Student: The target is a PqqD family protein from Micromonosporaceae, with this sequence: MTGAAEPVYRVAPAGTAWRRAGDEIVVLDTTSSVYFGLDRSGALLWTRLVDGATSTELVAALTADTPVPAERAVADVRRFLDALLHHGLIQST

The binder is a nanobody that starts as: QVQLVETGGGLVQPGGSLRLSCTASGFLLKSYDVTWYRQAPGKQRELVAVIGHMLLDTNYTDSVRGRFTISRDNTKNMVYLQMNSLKPEDTAVYYCNVPDLNSWGQGTQVTVSS

The two are predicted to dock like this:
């Protein structure tokens, strides 16, 4: 359907391992052996991405945790998702 | 009031190391990408390194890749530039910058001379 459904983003089920370290998360791309750090906000969103989340759900989660203007949260989530897609750490449906 | 202050510059011999620090006041660095730039005498300011926020990915200009490391410590509201294997051509004033705020520090001088 045209424009009705948002993509659902999810941690890539193969080739991605991760471990919590305090409020942060360390992610390993097991195919390249590259590590990625997620700060507290990134770790929050990653936890949602483990179960699958839309951009709208991620924006809501971010704004509930951190008092930032809505337009800033949208931009941060978009940038975050684009970076994760670029590195192959998540996929969309 | 938004401020960035760089520290850690100095005089060092070729092959030496320095660690630069960028401290923010008036805002939280955790919410922003942070960039190090440098400007040598008579040259234009050039990008050195970038570190992301949320996903802490990094990128470097080719001339420093493998020698410099950008990192952040959000609990201290600081970003660092570890500079190893320094060369005379690394001599410059180094600035930290938050592009989204167009916020710059005053710079710290790094001089690499034999």
């Amino acid at each position: 359907m045209t424009g009705a459904a948002e993509p659902v983003y999810r941690v890539a089920p193969a080739g991605t391992a991760w471990r919590r370290a305090g409020d942060e998360i360390v992610v390993l791309d097991t195919t390249s052996s590259v590590y990625f750090g997620l700060d507290r906000s990134g770790a929050l969103l990653w936890t949602r991405l483990v179960d699958g989340a839309t951009s709208t759900e991620l924006v809501a989660a971010l704004t509930a945790d951190t008092p930032v203007p809505a337009e800033r949260a949208v931009a941060d989530v978009r940038r975050f998702l684009d970076a994760l897609l670029h590195h192959g750490l998540i996929q969309s449906t | 009031q938004v401020q960035l202050v760089e520290t850690g510059g100095g005089l060092v011999q070729p092959g030496g190391s320095l660690r630069l620090s960028c401290t923010a006041s008036g805002f939280l660095l955790k919410s922003y990408d942070v960039t190090w730039y440098r400007q040598a005498p008579g040259k234009q300011r050039e990008l050195v390194a970038v570190i992301g926020h949320m996903l802490l990915d990094t990128n470097y200009t080719d001339s420093v890749r493998g020698r410099f490391t950008i990192s952040r410590d959000n609990t201290k509201n600081m970003v660092y530039l570890q500079m190893n294997s320094l060369k005379p051509e690394d001599t410059a004033v180094y600035y930290c910058n938050v592009p989204d705020l167009n916020s710059w520090g005053q710079g710290t001088q790094v001089t690499v001379s034999s």

Where do they meet?

Tutor: The target site combines a strand, Phe36 to Leu38, the loop residue Asp39, and helices bearing nonpolar Leu45, Phe80 and Leu84 alongside charged Arg72, Asp76 and Arg79. The binder's CDR2 loop pairs with the strand and reaches the helices, while CDR1 and CDR3 meet the arginines. Numbering is sequential along each chain, not by an antibody scheme. All structures and outcomes here are computed rather than measured.

Student: What does M54F, in CDR2, do in the first trial?

Tutor: Predicted affinity falls. The binder's Met54 hydrogen-bonds through its backbone to target Asp39 and nestles among Ser41, Leu45, Leu62, Asp76 and Phe80. Phenylalanine yields no reliable pose, so a poor fit for the rigid ring is only an inference.

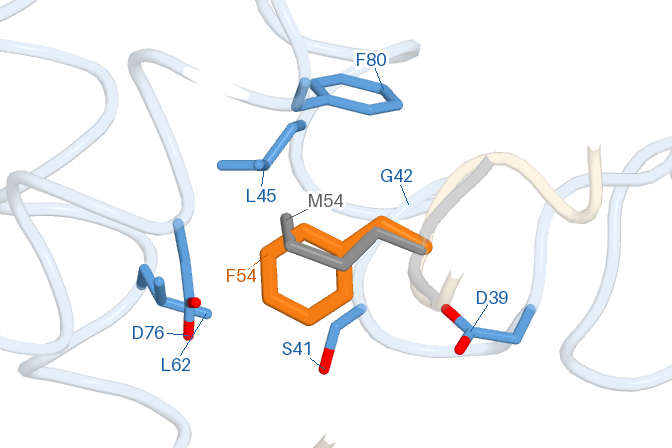
M54F, with the old side chain gray, the new one orange, and target residues including Asp39, Leu45 and Phe80 blue. Each close-up shows one of several predicted models, with close polar atoms joined by dashes; some don't hold up in repeat predictions, and the text doesn't count them.

Student: And a smaller ring, M54H?

Tutor: Computed binding goes down sharply, and the binder cannot be placed with confidence. Histidine is polar and probably a poor substitute for a flexible, oily chain beside target Leu45 and Phe80.

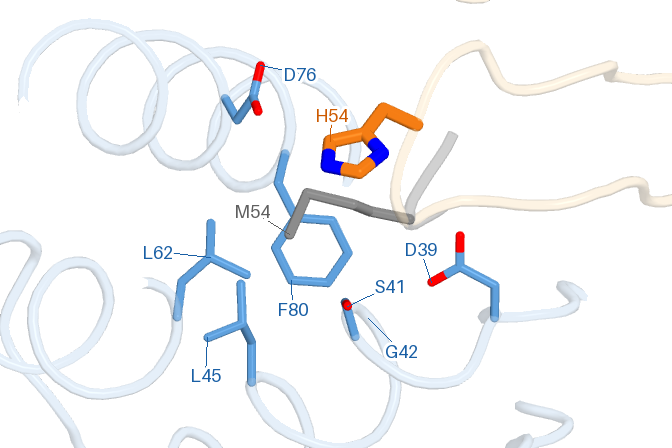
M54H among target residues including Ser41, Leu45 and Phe80.

Student: What about L56N, further along CDR2?

Tutor: Predicted affinity is far lower. Leu56 pairs its backbone with target Gly37 and rests against Gly37 and Asp39. Asparagine may cover that strand edge less well, though there is no trustworthy pose to check.

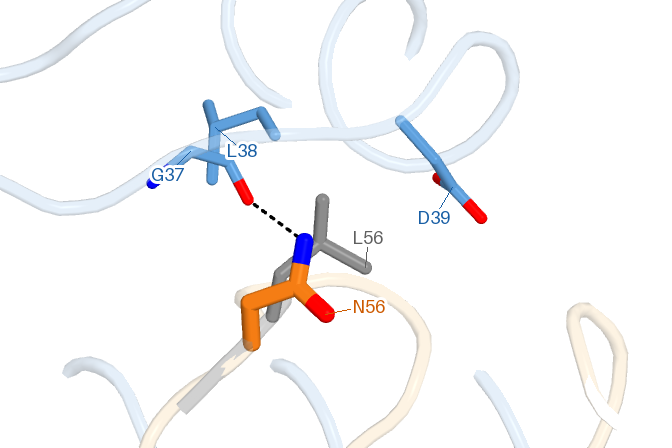
L56N beside target Gly37, Leu38 and Asp39.

Student: How does Y32W in CDR1 fare?

Tutor: It is predicted to be harmless, but no gain, so tyrosine stays. Tyr32 lies against target Arg72 and hydrogen-bonds to it. Tryptophan keeps the contact without the bond.

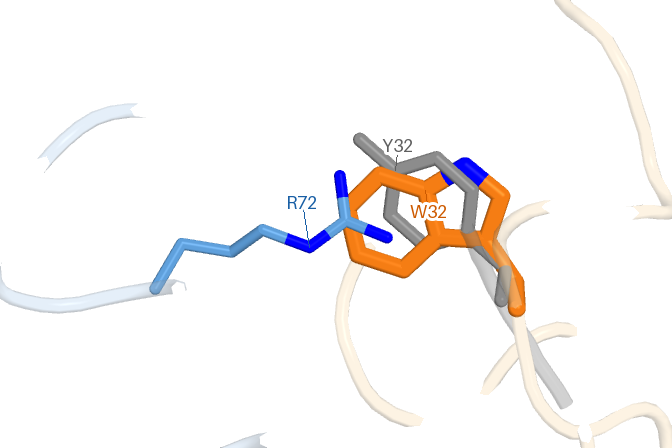
Y32W next to target Arg72.

Student: And tryptophan in CDR2, D57W?

Tutor: Predicted affinity falls steeply. Asp57 hydrogen-bonds to target His87, whereas the variant has no dependable pose. The lost bond or the added bulk could be responsible.

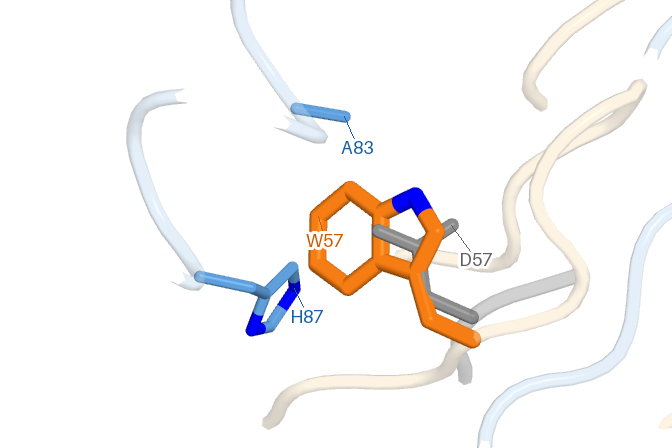
D57W with target Ala83 and His87.

Student: What happens with Y32M?

Tutor: Computed binding goes down. Methionine still touches target Arg72 but makes no hydrogen bond. Tryptophan lacks that bond too, so the likelier loss is the aromatic face, which suits arginine's flat, charged group.

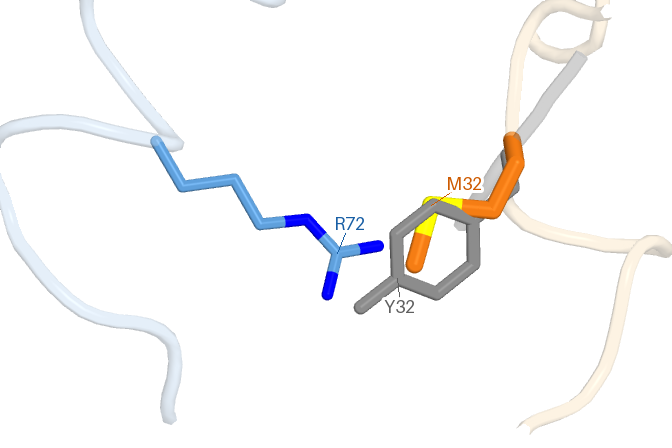
Y32M beside target Arg72.

Student: And Y32F?

Tutor: Predicted affinity is about unchanged, and Tyr32 stays. Phenylalanine leans on target Arg72 without a hydroxyl, again suggesting that the ring matters more than the hydrogen bond.

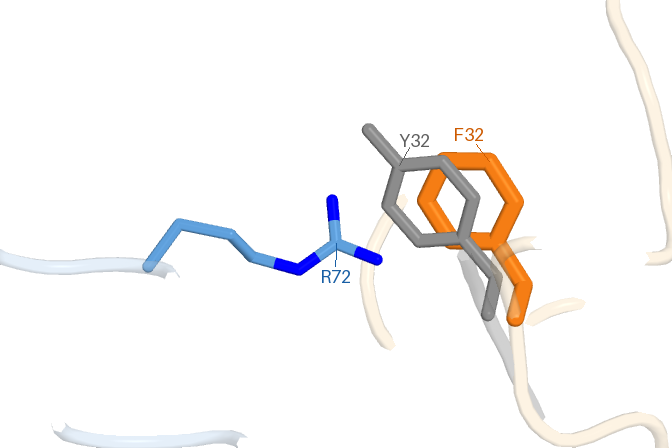
Y32F with target Arg72.

Student: What does H53T do in CDR2?

Tutor: It is predicted to be harmful. His53 hydrogen-bonds to target Asp76, while threonine only grazes Asp39, perhaps being too short to reach the old partner. The neighbouring binder residue Met54 also loses touch with target Leu62.

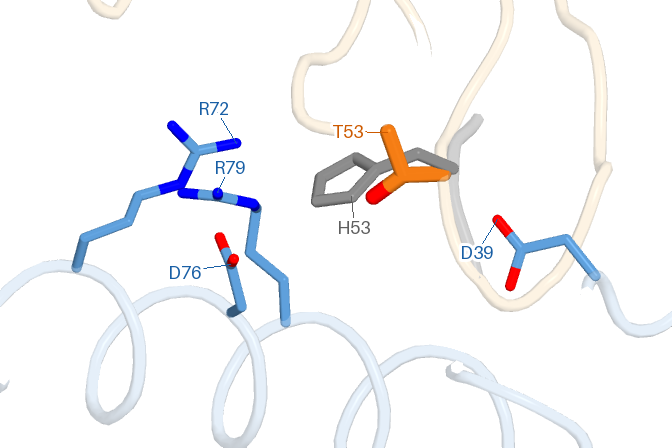
H53T amid target Asp39, Arg72, Asp76 and Arg79.

Student: How about D100T, in CDR3?

Tutor: Predicted affinity rises, making this the best design so far. Asp100's salt bridge with target Arg79 gives way to threonine resting on Ala75, a plausible partner for its methyl group. Binder Pro99 now lies against target Arg79, and binder Asp57 against His87. These gains apparently outweigh losses in CDR2: Met54 gives up target Leu62 and part of its hydrogen bonding to Asp39, and Leu56 also leaves Asp39.

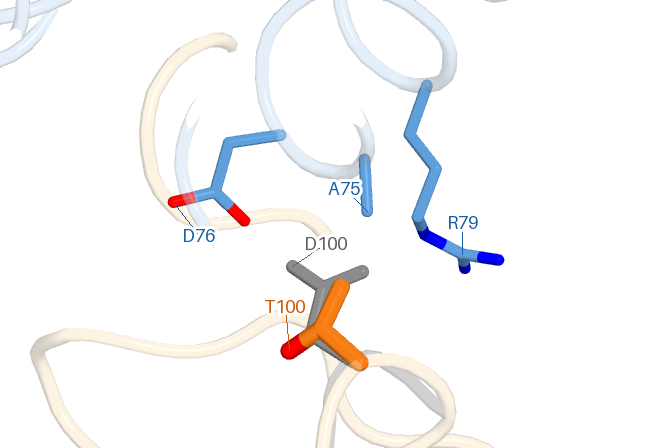
D100T near target Ala75, Asp76 and Arg79, with the old binder laid onto the new pose.

Student: With Thr100 carried forward, what does D33E in CDR1 do?

Tutor: Predicted affinity decreases. Asp33 sits against target Arg79 in a salt bridge, but glutamate hardly brushes it, and binder Pro99 loses Arg79 too. CDR2 regains contacts with target Asp39 without making up the difference. The charge is the same, so length seems to matter.

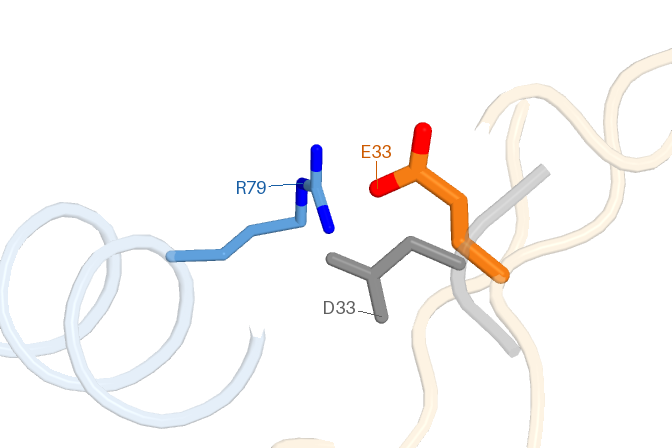
D33E beside target Arg79.

Student: What does M54H do on this new background?

Tutor: Predicted affinity is again far lower. Here Met54 pairs with the backbone of target Asp39 and fits against Ser41, Gly42, Asp76 and Phe80. Histidine leaves the pose uncertain, as before.

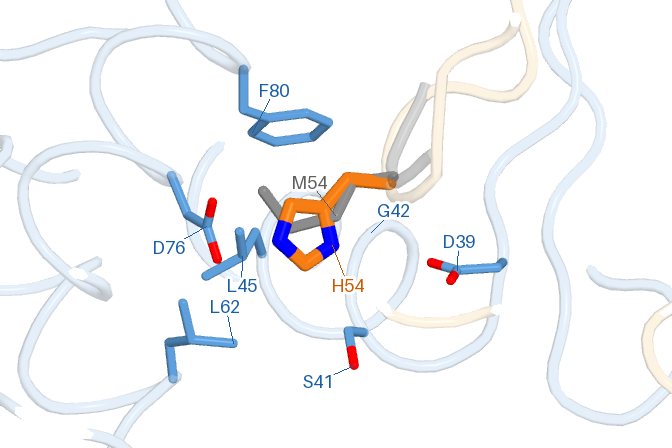
M54H with target residues including Asp39, Gly42 and Phe80.

Student: And L56N alongside Thr100?

Tutor: Computed binding goes down. Asparagine hydrogen-bonds to the backbone of target Gly37, but leucine's backbone pairing and close fit there are gone. Binder Asp57 also loses target His87, and binder Pro99 loses Arg79, suggesting that the disturbance spreads.

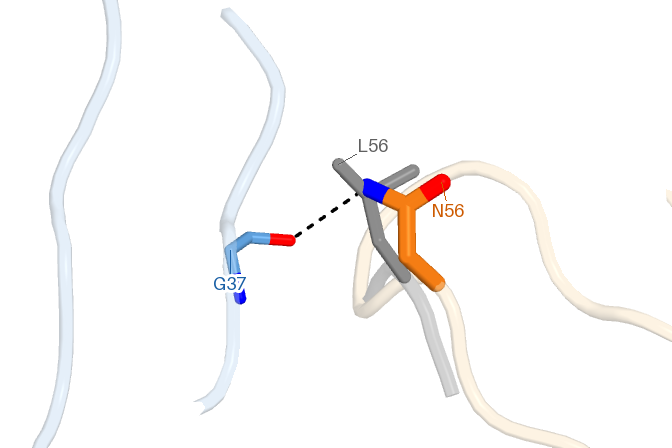
L56N next to target Gly37.

Student: What about T100H?

Tutor: Predicted affinity falls. Threonine's contact with target Ala75 is replaced by a glancing touch on Arg72, and binder Pro99 leaves Arg79. Binder His53 and Met54 gain hydrogen bonds to target Asp76 and Asp39, respectively, but the ring may be too large to sit where threonine does.

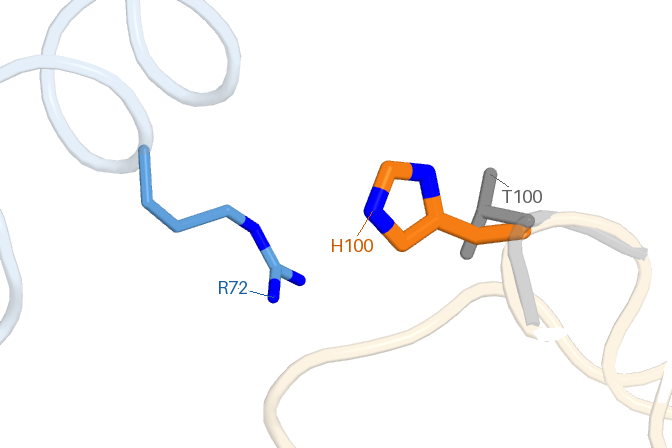
T100H near target Arg72, with the old binder laid onto the new pose.

Student: How does the change D33I fare?

Tutor: It is predicted to be harmful. Isoleucine still contacts target Arg79 but cannot form the salt bridge, and binder Pro99 loses that arginine, although CDR2 recovers contacts with target Asp39 and Leu62. Together with D33E, this suggests a need for both negative charge and short reach.

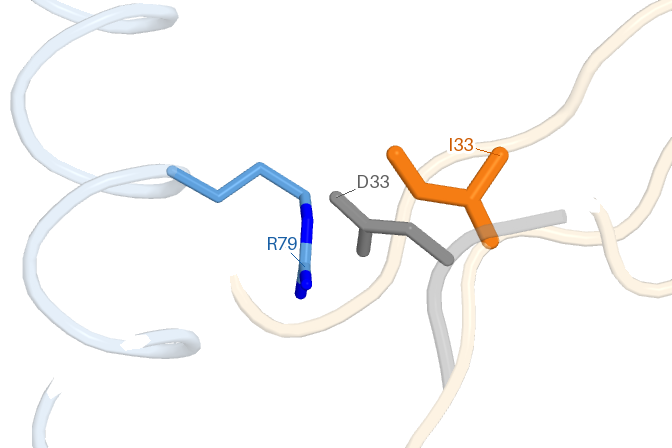
D33I with target Arg79.

Student: And M54E?

Tutor: Predicted affinity decreases greatly, with no credible pose. Glutamate would put a negative charge where methionine meets target Phe80 and acidic Asp76, probably incurring both burial costs and repulsion.

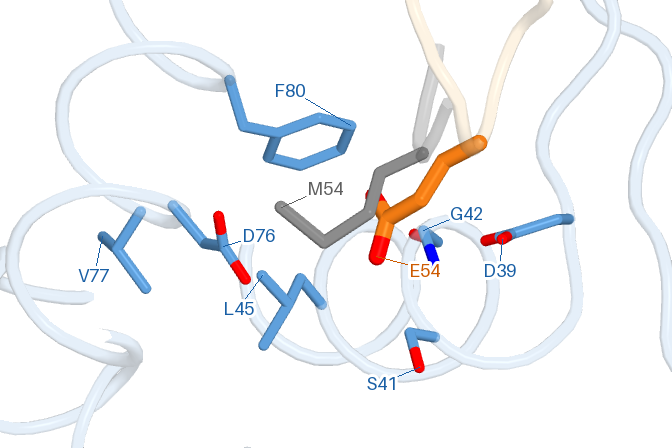
M54E near target Asp76, Val77 and Phe80, with the variant laid onto the earlier design's pose.

Student: What does N59R, in CDR2, do?

Tutor: Computed binding goes up, and this becomes the best design so far. Asn59's hydrogen bond to target His86 is exchanged for arginine lying along Ala83 and His86, and binder Asp57 gains contact with target Phe36. No salt bridge appears, so the benefit probably comes from the long side chain covering more surface.

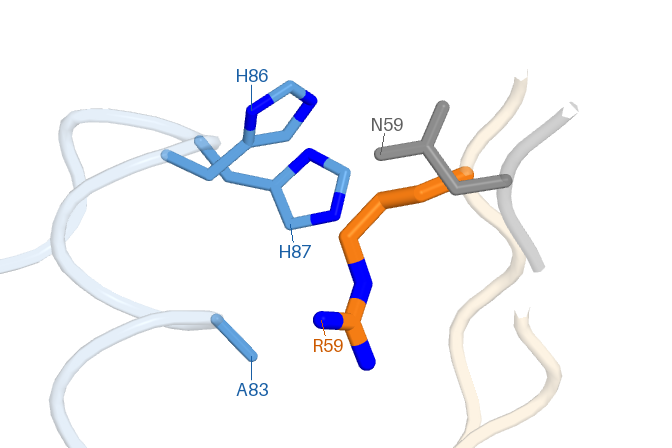
N59R beside target Ala83, His86 and His87.

Student: From there, what about R59H?

Tutor: Predicted affinity falls sharply. Arginine's contacts with target Ala83 and His86 vanish, and histidine finds no lasting partner, presumably for lack of reach. Binder Asp57 also loses target Phe36.

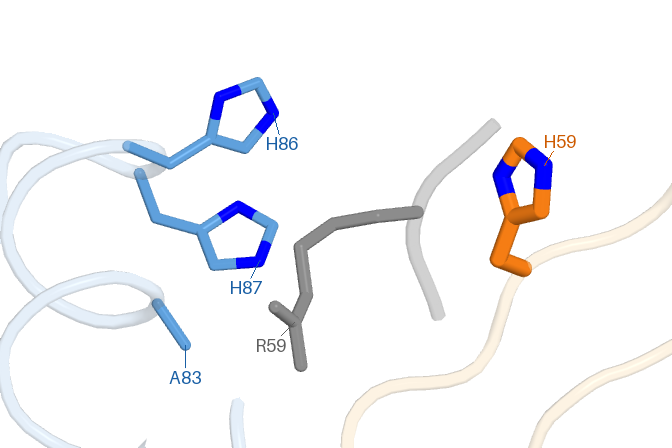
R59H with target Ala83, His86 and His87.

Student: Which design is best overall?

Tutor: The one carrying D100T and N59R, with a confidently modelled interface and far higher predicted affinity than the start: QVQLVETGGGLVQPGGSLRLSCTASGFLLKSYDVTWYRQAPGKQRELVAVIGHMLLDTRYTDSVRGRFTISRDNTKNMVYLQMNSLKPEDTAVYYCNVPTLNSWGQGTQVTVSS

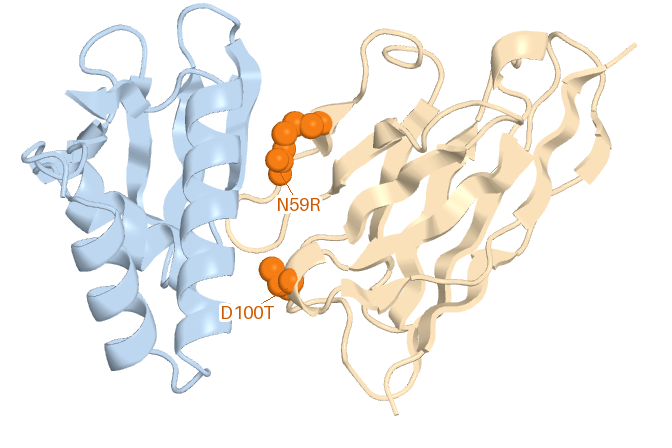
The whole final complex, with the target pale blue, the binder pale orange, and the changed side chains Thr100 and Arg59 as orange spheres.

Student: So what does this target want from a binder?

Tutor: The predictions favor an interface centred on CDR2, with the backbones of Met54 and Leu56 paired to target Asp39 and Gly37. Flexible, nonpolar methionine is preferred at position 54, and leucine over asparagine at 56. Binder Leu55 sits among target Phe36, Leu38, Phe80, Ala83 and Leu84, though no trial tests it.

Around that core, they favor an aromatic ring at binder position 32 for target Arg72, a short acid at 33 for Arg79, aspartate at 57 for His87, long arginine at 59 for Ala83 and His86, and small threonine at 100 for Ala75. Histidine is preferred to threonine at 53, although its bond to target Asp76 is absent from the final model.

They disfavor rings or a negative charge at 54, tryptophan at 57, methionine at 32, a longer or uncharged residue at 33, and histidine at 59 or 100.